User: A tryptophan on one strand of the target, a STAS/SEC14 domain-containing protein from Haloarculaceae, marks the site facing this 72-residue helical minibinder.

Target: MSAETIEDATNYTIEWDDDIEAIVFTWDEYVSGQTFRDACEALLDAIKRKNASKALTDTRSVNAHDAEDQEWLRNDWMPRALDVGLEYSAIVHPDSVIAEMDVESMMDGADPSGAAPFLTSDVAEARQWLGDQ

Starting binder: PPSPRERKRRLAALAFLKAYFFLQELAAALEHGHHHHEEIEELYEEFREFMEFYRREWREIREEEEAEAASN

Predicted structure:
């Protein structure tokens, strides 16, 4: 595995996986407010520095964000993130989500060449899917 | 008007946000126990409706790209 640590903060980790040419972002603990926003800015900066077209977000360790942070992500961060050139994304979610309902099948029927996020509870599967893109 | 490539990027970003928030809200609802069944069903219905919208929009963009390629 050829991976570079871009940032290793207390509450998140950002890596570059050279084998699949993807940014790998991992939440290590719950954050909110300015700490959450600083982490999102670090992610955006890392994507820009690597000129990355692929990203993986590992959310297994975090709870739902509060309404104020969700609005900021949607209304402030995401418009600025549109210009960074991401084409493919994967989200790694907790196993509990699968056990209740088949969440991954909800993405079925998306255009195979489309940029809909790939959803899984298995980080290795997410990395492999991104590598195949 | 935005290009098909720009429209795809915007649609993909929206899909990422919807999936990201949906998964976290679902995980939180599951941790609070089974009296949250209606909440879980509502989350699924909202996400399913978004995915139907996403598939329609993606198809329209692809059809526009194919028409442009055929005219070139």
């Amino acid at each position: 595995m050829s991976a570079e640590t871009i940032e290793d903060a207390t509450n998140y980790t950002i890596e570059w996986d050279d084998d699949i040419e993807a940014i790998v972002f991992t939440w290590d603990e719950y954050v909110s407010g300015q700490t959450f926003r600083d982490a999102c800015e670090a992610l955006l900066d890392a994507i820009k520095r690597k000129n990355a077209s692929k990203a993986l977000t590992d959310t297994r360790s975090v709870n739902a964000h509060d309404a104020e942070d969700q609005e900021w992500l949607r209304n402030d961060w995401m418009p600025r993130a549109l210009d960074v050139g991401l084409e493919y994304s994967a989200i790694v979610h907790p196993d509990s989500v699968i056990a209740e309902m088949d969440v991954e099948s909800m993405m079925d029927g998306a255009d195979p060449s489309g940029a809909a996020p790939f959803l899984t509870s298995d980080v290795a599967e997410a990395r492999q899917w991104l590598g195949d893109q | 008007p935005p290009s098909p490539r720009e429209r795809k990027r915007r649609l993909a970003a929206l899909a990422f946000l919807k999936a990201y928030f949906f998964l976290q809200e679902l995980a939180a609802a599951l941790e609070h126990g089974h009296h949250h069944h209606e909440e879980i069903e509502e989350l699924y219905e909202e996400f399913r409706e978004f995915m139907e919208f996403y598939r329609r929009e993606w198809r329209e963009i692809r059809e526009e790209e194919e028409a442009e390629a055929a005219s070139n």

How do they meet?

Expert: The binder's Tyr20 hydrogen-bonds to that tryptophan, Trp27. Its first helix supplies most of the interface, while the second lies along a target loop. All structures and binding effects here come from computation, not from laboratory measurement.

User: Each round changes the best binder so far, the parent. In the first helix, Arg10 rests on target Leu82; in the second, Arg62 forms a salt bridge with target Asp111. Would Arg10→Lys with Arg62→Lys make a stronger or weaker candidate?

Expert: Neither; it is predicted to be equivalent, so the parent stays. Both lysines only graze those partners, suggesting that neither contact is essential.

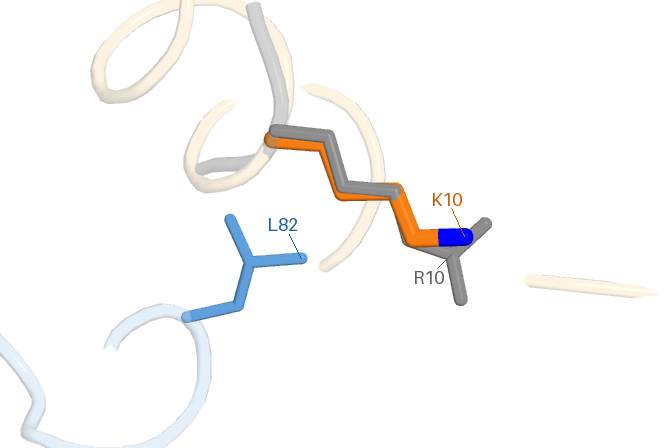
Arg10→Lys beside target Leu82, with the old side chain gray, the new one orange and the target blue. In every panel, a dashed line is a polar contact in that particular model; the text counts only contacts that most of the models share.

User: In the first helix, Ala13 touches target Met78 and Leu82, while Gln24 meets target Asn63 and Ala64 and hydrogen-bonds to His65. What's the likely effect of Ala13→Leu with Gln24→Met?

Expert: Likely no real change in predicted binding. Leu13 adds target Ala81, and Met24 trades the hydrogen bond for target Thr59 and Val62. Extra packing may offset the lost bond.

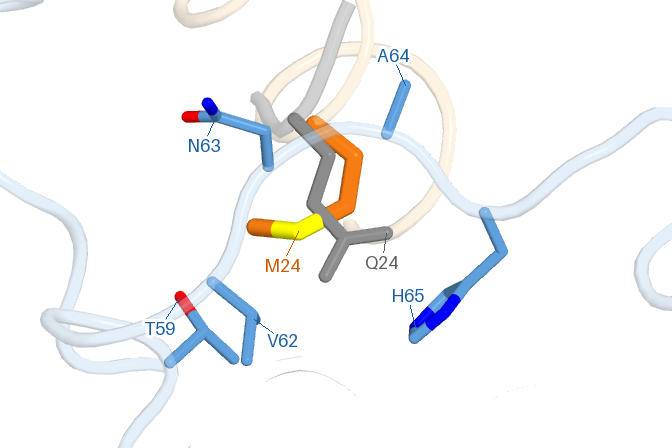
Gln24→Met among target Thr59, Val62, Asn63, Ala64 and His65.

User: First-helix Leu23 nestles against target Ile91, His93 and Leu119. Does Leu23→Met, with Arg62→Ala at the Asp111 salt bridge, tend to improve or spoil binding?

Expert: It tends to spoil it, in the predictions. Met23 keeps target His93 and finds Val103 but leaves Ile91 and Leu119; Ala62 has no lasting contact. Since the bridge seems dispensable in the lysine round, losing the branched leucine is the likelier cause.

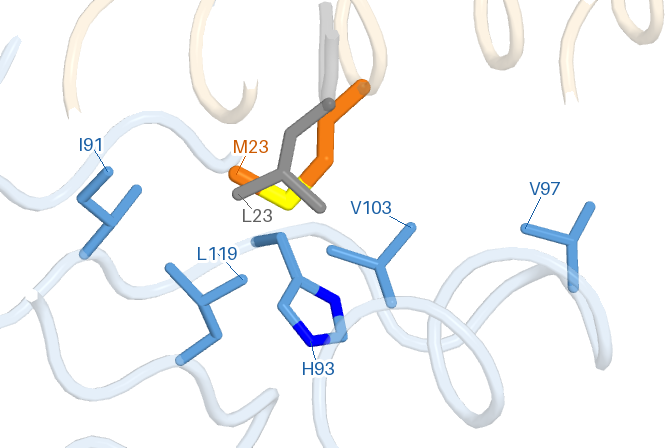
Leu23→Met with target Ile91, His93, Val103 and Leu119.

User: First-helix Phe21 lies against target Gln70 and Leu73, while His36, in a binder loop, has no regular partner. Are Phe21→Leu and His36→Gly likely to make the binder stickier?

Expert: No, modelled binding is about unchanged. Leu21 keeps target Gln70 and swaps Leu73 for Arg74, and Gly36 stays unengaged. The aromatic ring appears optional.

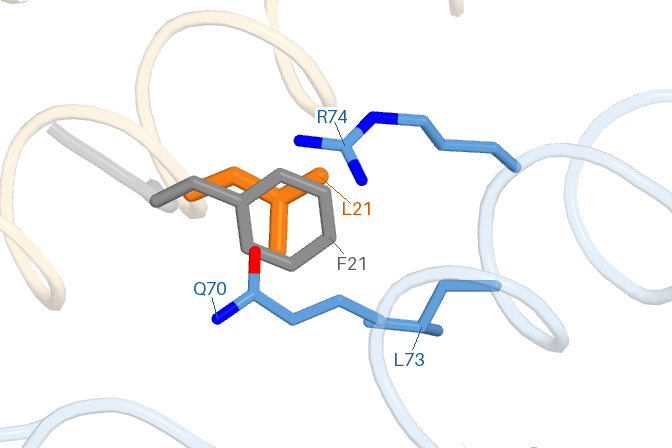
Phe21→Leu near target Gln70, Leu73 and Arg74.

User: In the first helix, Ala12 touches target Ala115 and Lys18 has no stable contact. Would Ala12→Arg with Lys18→Glu be stronger or weaker?

Expert: Stronger, the prediction suggests, and this becomes the parent. Arg12 forms a salt bridge with target Glu87, hydrogen-bonds to its backbone and leans on Tyr88. Glu18 pairs with target Arg74, and the binder's Arg9 also bridges to Glu87. Matching charges probably helps, though neither change is tested alone.

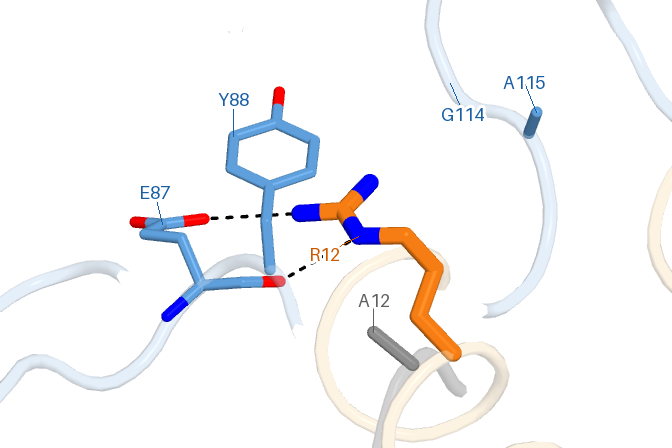
Ala12→Arg with target Glu87, Tyr88, Gly114 and Ala115.

User: First-helix Ala27 now touches target Val62, and second-helix Arg48 brushes target Met106. What's the likely effect of Ala27→Gly with Arg48→His?

Expert: No real change is expected. Gly27 skims target Val62 and Val97, and His48 has no steady partner, so the old side chains probably contribute little.

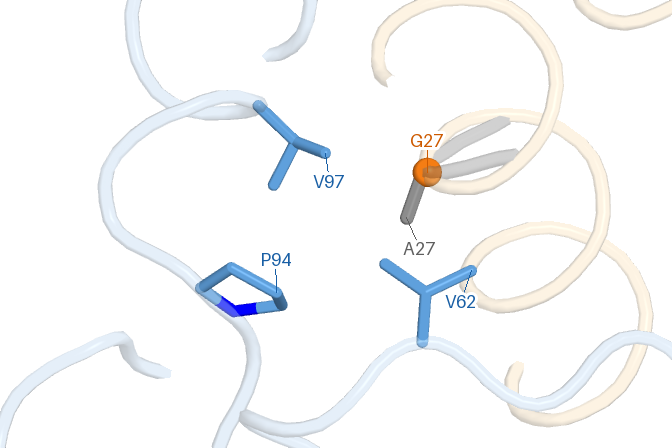
Ala27→Gly near target Val62, Pro94 and Val97.

User: Ala13 sits against target Met78 and Leu82, and nearby Ala15 against target Pro117. Do Ala13→Val and Ala15→Pro tend to improve or spoil binding?

Expert: They spoil predicted binding badly. Val13 keeps its partners, but Pro15 hardly reaches the target. The binder's Arg9 loses its bridge to target Glu87, and both Arg9 and Arg12 lose hydrogen bonding to the target backbone. Proline lacks the amide hydrogen a helix needs, so it may distort the stretch that positions these arginines.

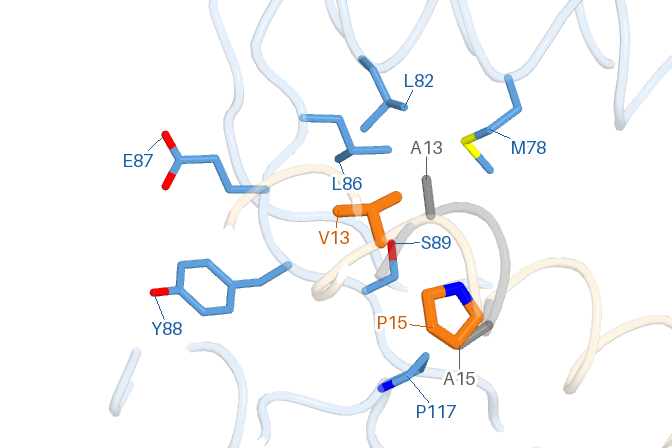
Ala13→Val and Ala15→Pro with target Met78, Leu82, Glu87 and Pro117.

User: In the first helix, Leu17 contacts target Leu73, Arg74 and Met78, and Phe22 contacts target Val103. Are Leu17→Phe and Phe22→His likely to make it stickier?

Expert: No, it is computed to be less sticky. Phe17 exchanges target Arg74 for Trp77, His22 holds no contact, and the binder's Glu25 loses its hydrogen bond to target Gln70. Excess bulk at 17 or lost hydrophobic contact at 22 could be responsible.

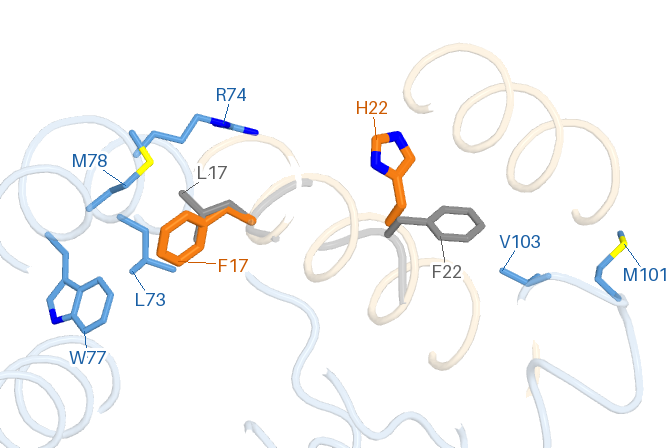
Leu17→Phe and Phe22→His with target Leu73, Arg74, Trp77, Met78 and Val103.

User: Ala15 touches target Pro117, and Glu18 pairs with target Arg74. Would Ala15→Leu with Glu18→Phe bind more tightly or more loosely than the parent?

Expert: Neither; it is predicted to bind about as well. Leu15 adds target Met107 and Ala116, while Phe18 gives up the salt bridge. Either the packing compensates or that bridge matters little.

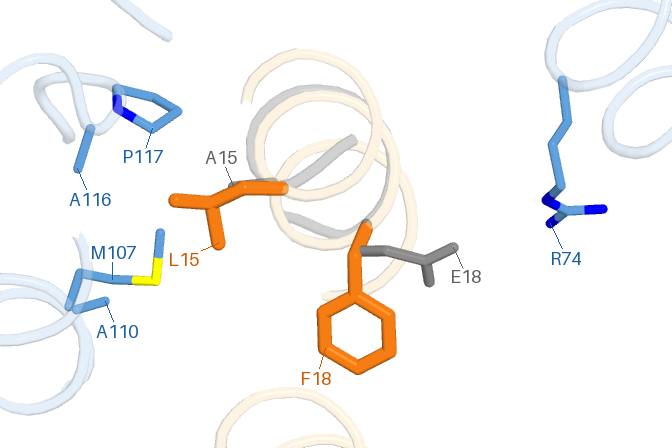
Ala15→Leu and Glu18→Phe with target Arg74, Met107, Ala116 and Pro117.

User: Along the first helix, Phe16 covers target Ser89, Ile91 and Pro117, and Leu30 meets target Ser96, Val97 and Glu100. Would Phe16→Trp with Leu30→Glu be stronger or weaker?

Expert: Neither; the modelled candidates seem equivalent. Trp16 adds target Met78, while Glu30 retains only a glancing contact with target Val97. Position 16 apparently has room for a larger ring, and a gain there might mask a loss at 30.

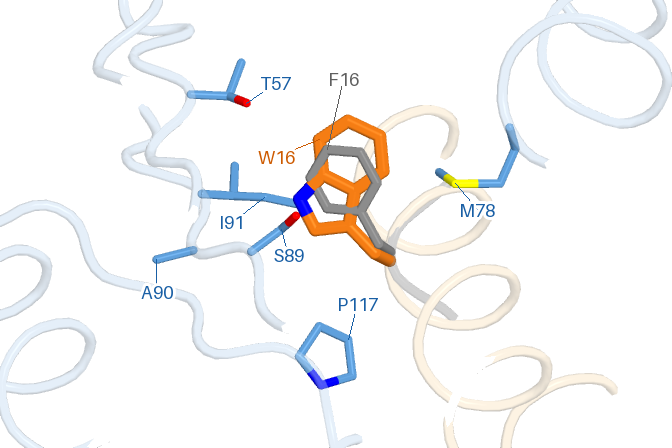
Phe16→Trp among target Met78, Ser89, Ile91 and Pro117.

User: Ala15 still rests on target Pro117, and Leu17 on target Leu73, Arg74 and Met78. What's the likely effect of Ala15→Gly with Leu17→Val?

Expert: Likely a gain in predicted binding, and both are carried forward. Val17 keeps the same partners, while Gly15 scarcely meets Pro117. The binder's Phe16, Ala19 and Met51 gain target Thr57, Pro117 and Ala116, respectively. Smaller side chains may let the helices settle better, though the credit cannot be divided.

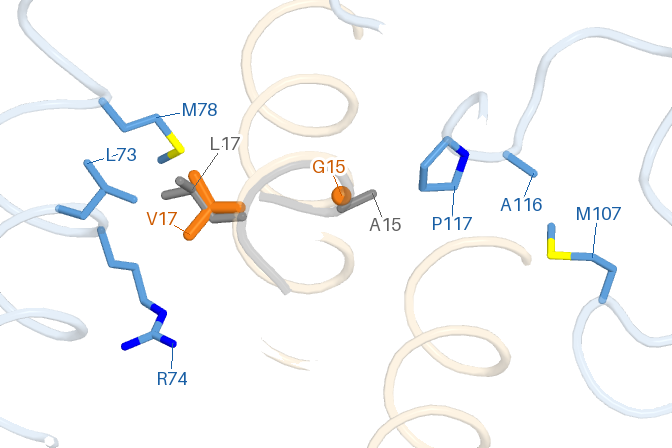
Leu17→Val and Ala15→Gly with target Leu73, Arg74, Met78 and Pro117.

User: Arg12 engages target Glu87 and Tyr88, and Ala27 touches target Val62 and Pro94. Do Arg12→Lys and Ala27→Gln tend to improve or spoil binding?

Expert: They are predicted to spoil it severely. Lys12 touches only target Ala115, losing the salt bridge and backbone bond. Gln27 hydrogen-bonds to the backbone of target Val62 and meets Pro94 and Val97. Positive charge alone may not replace arginine's forked hydrogen-bonding group, although glutamine could also crowd its site.

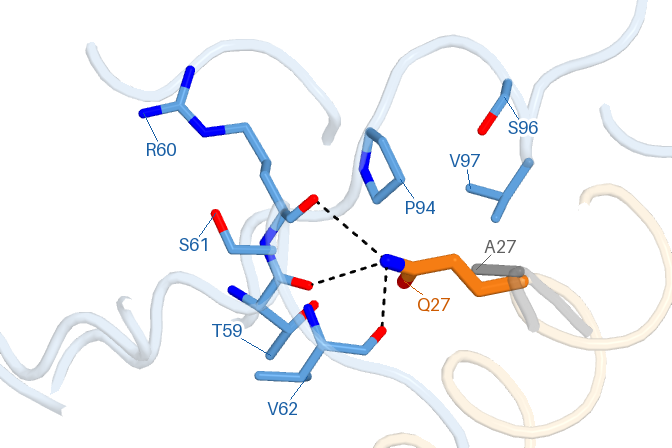
Ala27→Gln near target Val62, Pro94 and Val97.

User: Tyr20 hydrogen-bonds to target Trp27 and His65 and lies against Thr59; Phe22 currently lacks a steady partner. Would Tyr20→Phe with Phe22→Val bind more tightly or more loosely?

Expert: More loosely, by prediction. Phe20 sits among target Phe36, Thr59, His65 and Leu73 but cannot make those hydrogen bonds, and Val22 is unengaged. The missing hydroxyl is the likeliest explanation, though a cost at 22 remains possible.

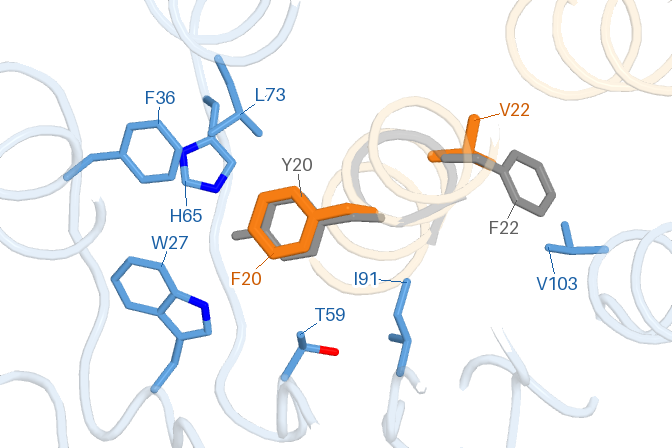
Tyr20→Phe and Phe22→Val with target Trp27, Phe36, Thr59, His65 and Leu73.

User: With Arg12 holding target Glu87, and Tyr20 holding target Trp27 and His65, would Arg12→Gln plus Tyr20→His be stronger or weaker?

Expert: Far weaker, the prediction suggests. The binder cannot be placed reliably, so there are no new contacts to interpret. Disturbing two polar anchors at once is a plausible cause.

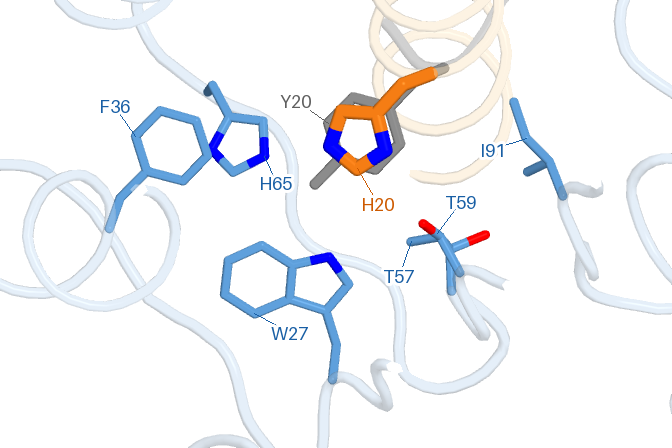
Tyr20→His with target Trp27, Thr59 and His65.

User: First-helix Glu31 touches target Val62, and second-helix Met51 lies on target Ala116 and Pro117. What's the likely effect of Glu31→Gln with Met51→Gly?

Expert: Likely no real change in computed binding. Gln31 keeps Val62, while Gly51 just brushes target Met106 and Met107. The binder's Phe47 and Tyr54 pick up target Val103 and Met107, respectively, perhaps compensating.

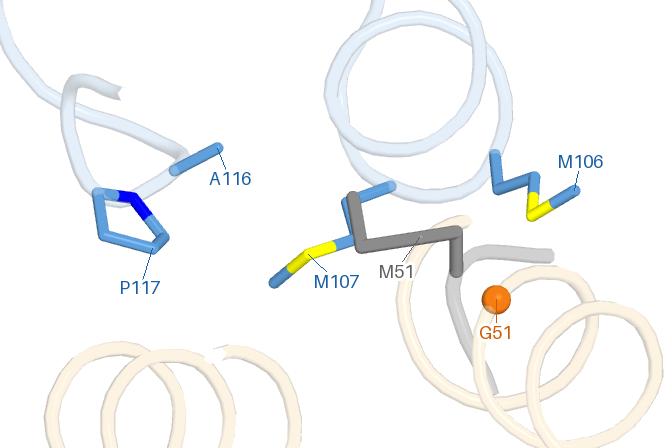
Met51→Gly near target Met106, Met107, Ala116 and Pro117.

User: Phe16 contacts target Thr57, Ser89 and Ile91, and Leu23 contacts target Ile91, His93 and Leu119. Do Phe16→Tyr and Leu23→Tyr tend to improve or spoil binding?

Expert: They tend to spoil modelled binding. Tyr16 adds a hydrogen bond to Thr57, while Tyr23 leaves Ile91 and reaches target Val97 and Val103. As with methionine, a poorer fit at 23 is plausible, though burying new hydroxyls may also carry a cost.

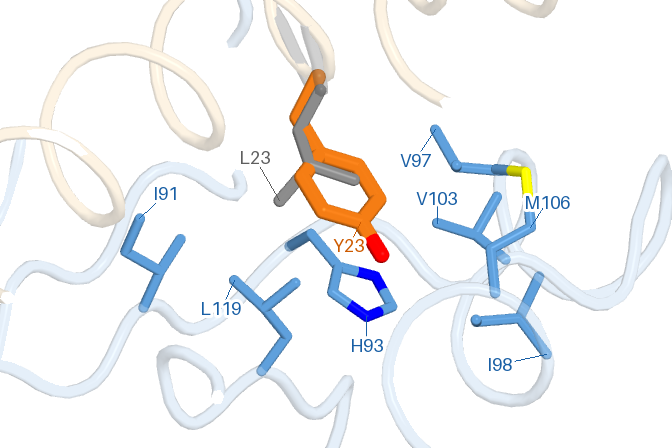
Leu23→Tyr among target Ile91, His93, Val97, Val103 and Leu119.

User: Phe16 has those same partners, and second-helix Tyr44 leans on target Met106. Are Phe16→Thr and Tyr44→Lys likely to make the binder stickier?

Expert: Yes, it is expected to be stickier, and it becomes the parent. Thr16 keeps target Ser89 and Ile91, Lys44 forms a salt bridge with target Glu100, and the binder's Leu14 gains target Met78. The new charge pair may help, but its share is not isolated. The binder's Leu23 loses target Ile91 here too, so that contact alone cannot explain the earlier setbacks.

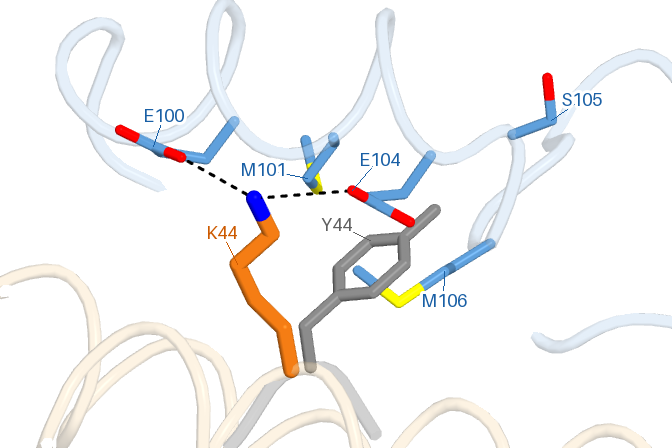
Tyr44→Lys near target Glu100, Met101 and Met106.

User: Which design is best overall?

Expert: This latest parent, predicted to bind far better than the start, with a confidently modelled interface. It carries Ala12→Arg, Ala15→Gly, Phe16→Thr, Leu17→Val, Lys18→Glu and Tyr44→Lys.

Final binder: PPSPRERKRRLRALGTVEAYFFLQELAAALEHGHHHHEEIEELKEEFREFMEFYRREWREIREEEEAEAASN

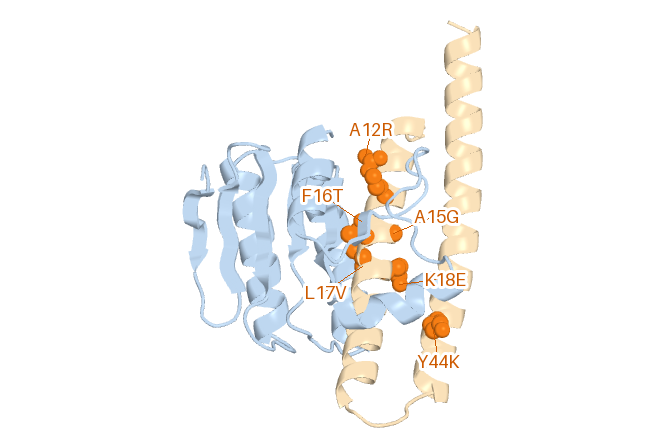
The final complex, with the target pale blue, the binder pale orange and side chains that differ from the start as orange spheres.

User: What does this target want from a binder?

Expert: Because the changes come in pairs, individual preferences are inferences. The predictions favor two polar anchors on the first helix: arginine at 12, joined by Arg9, for target Glu87, and tyrosine at 20 for target Trp27 and His65. They favor compact hydrophobic side chains nearby, with valine at 17 against target Leu73 and Met78, and leucine at 23 against target His93 and Leu119.

Lysine at 44 complements target Glu100, and glutamate at 18 suits target Arg74 but seems replaceable. Binder position 15 accepts glycine, and 16 needs no ring. The predictions argue against proline at 15, aromatic bulk at 17 or 23, and replacing either anchor, even with a close chemical relative.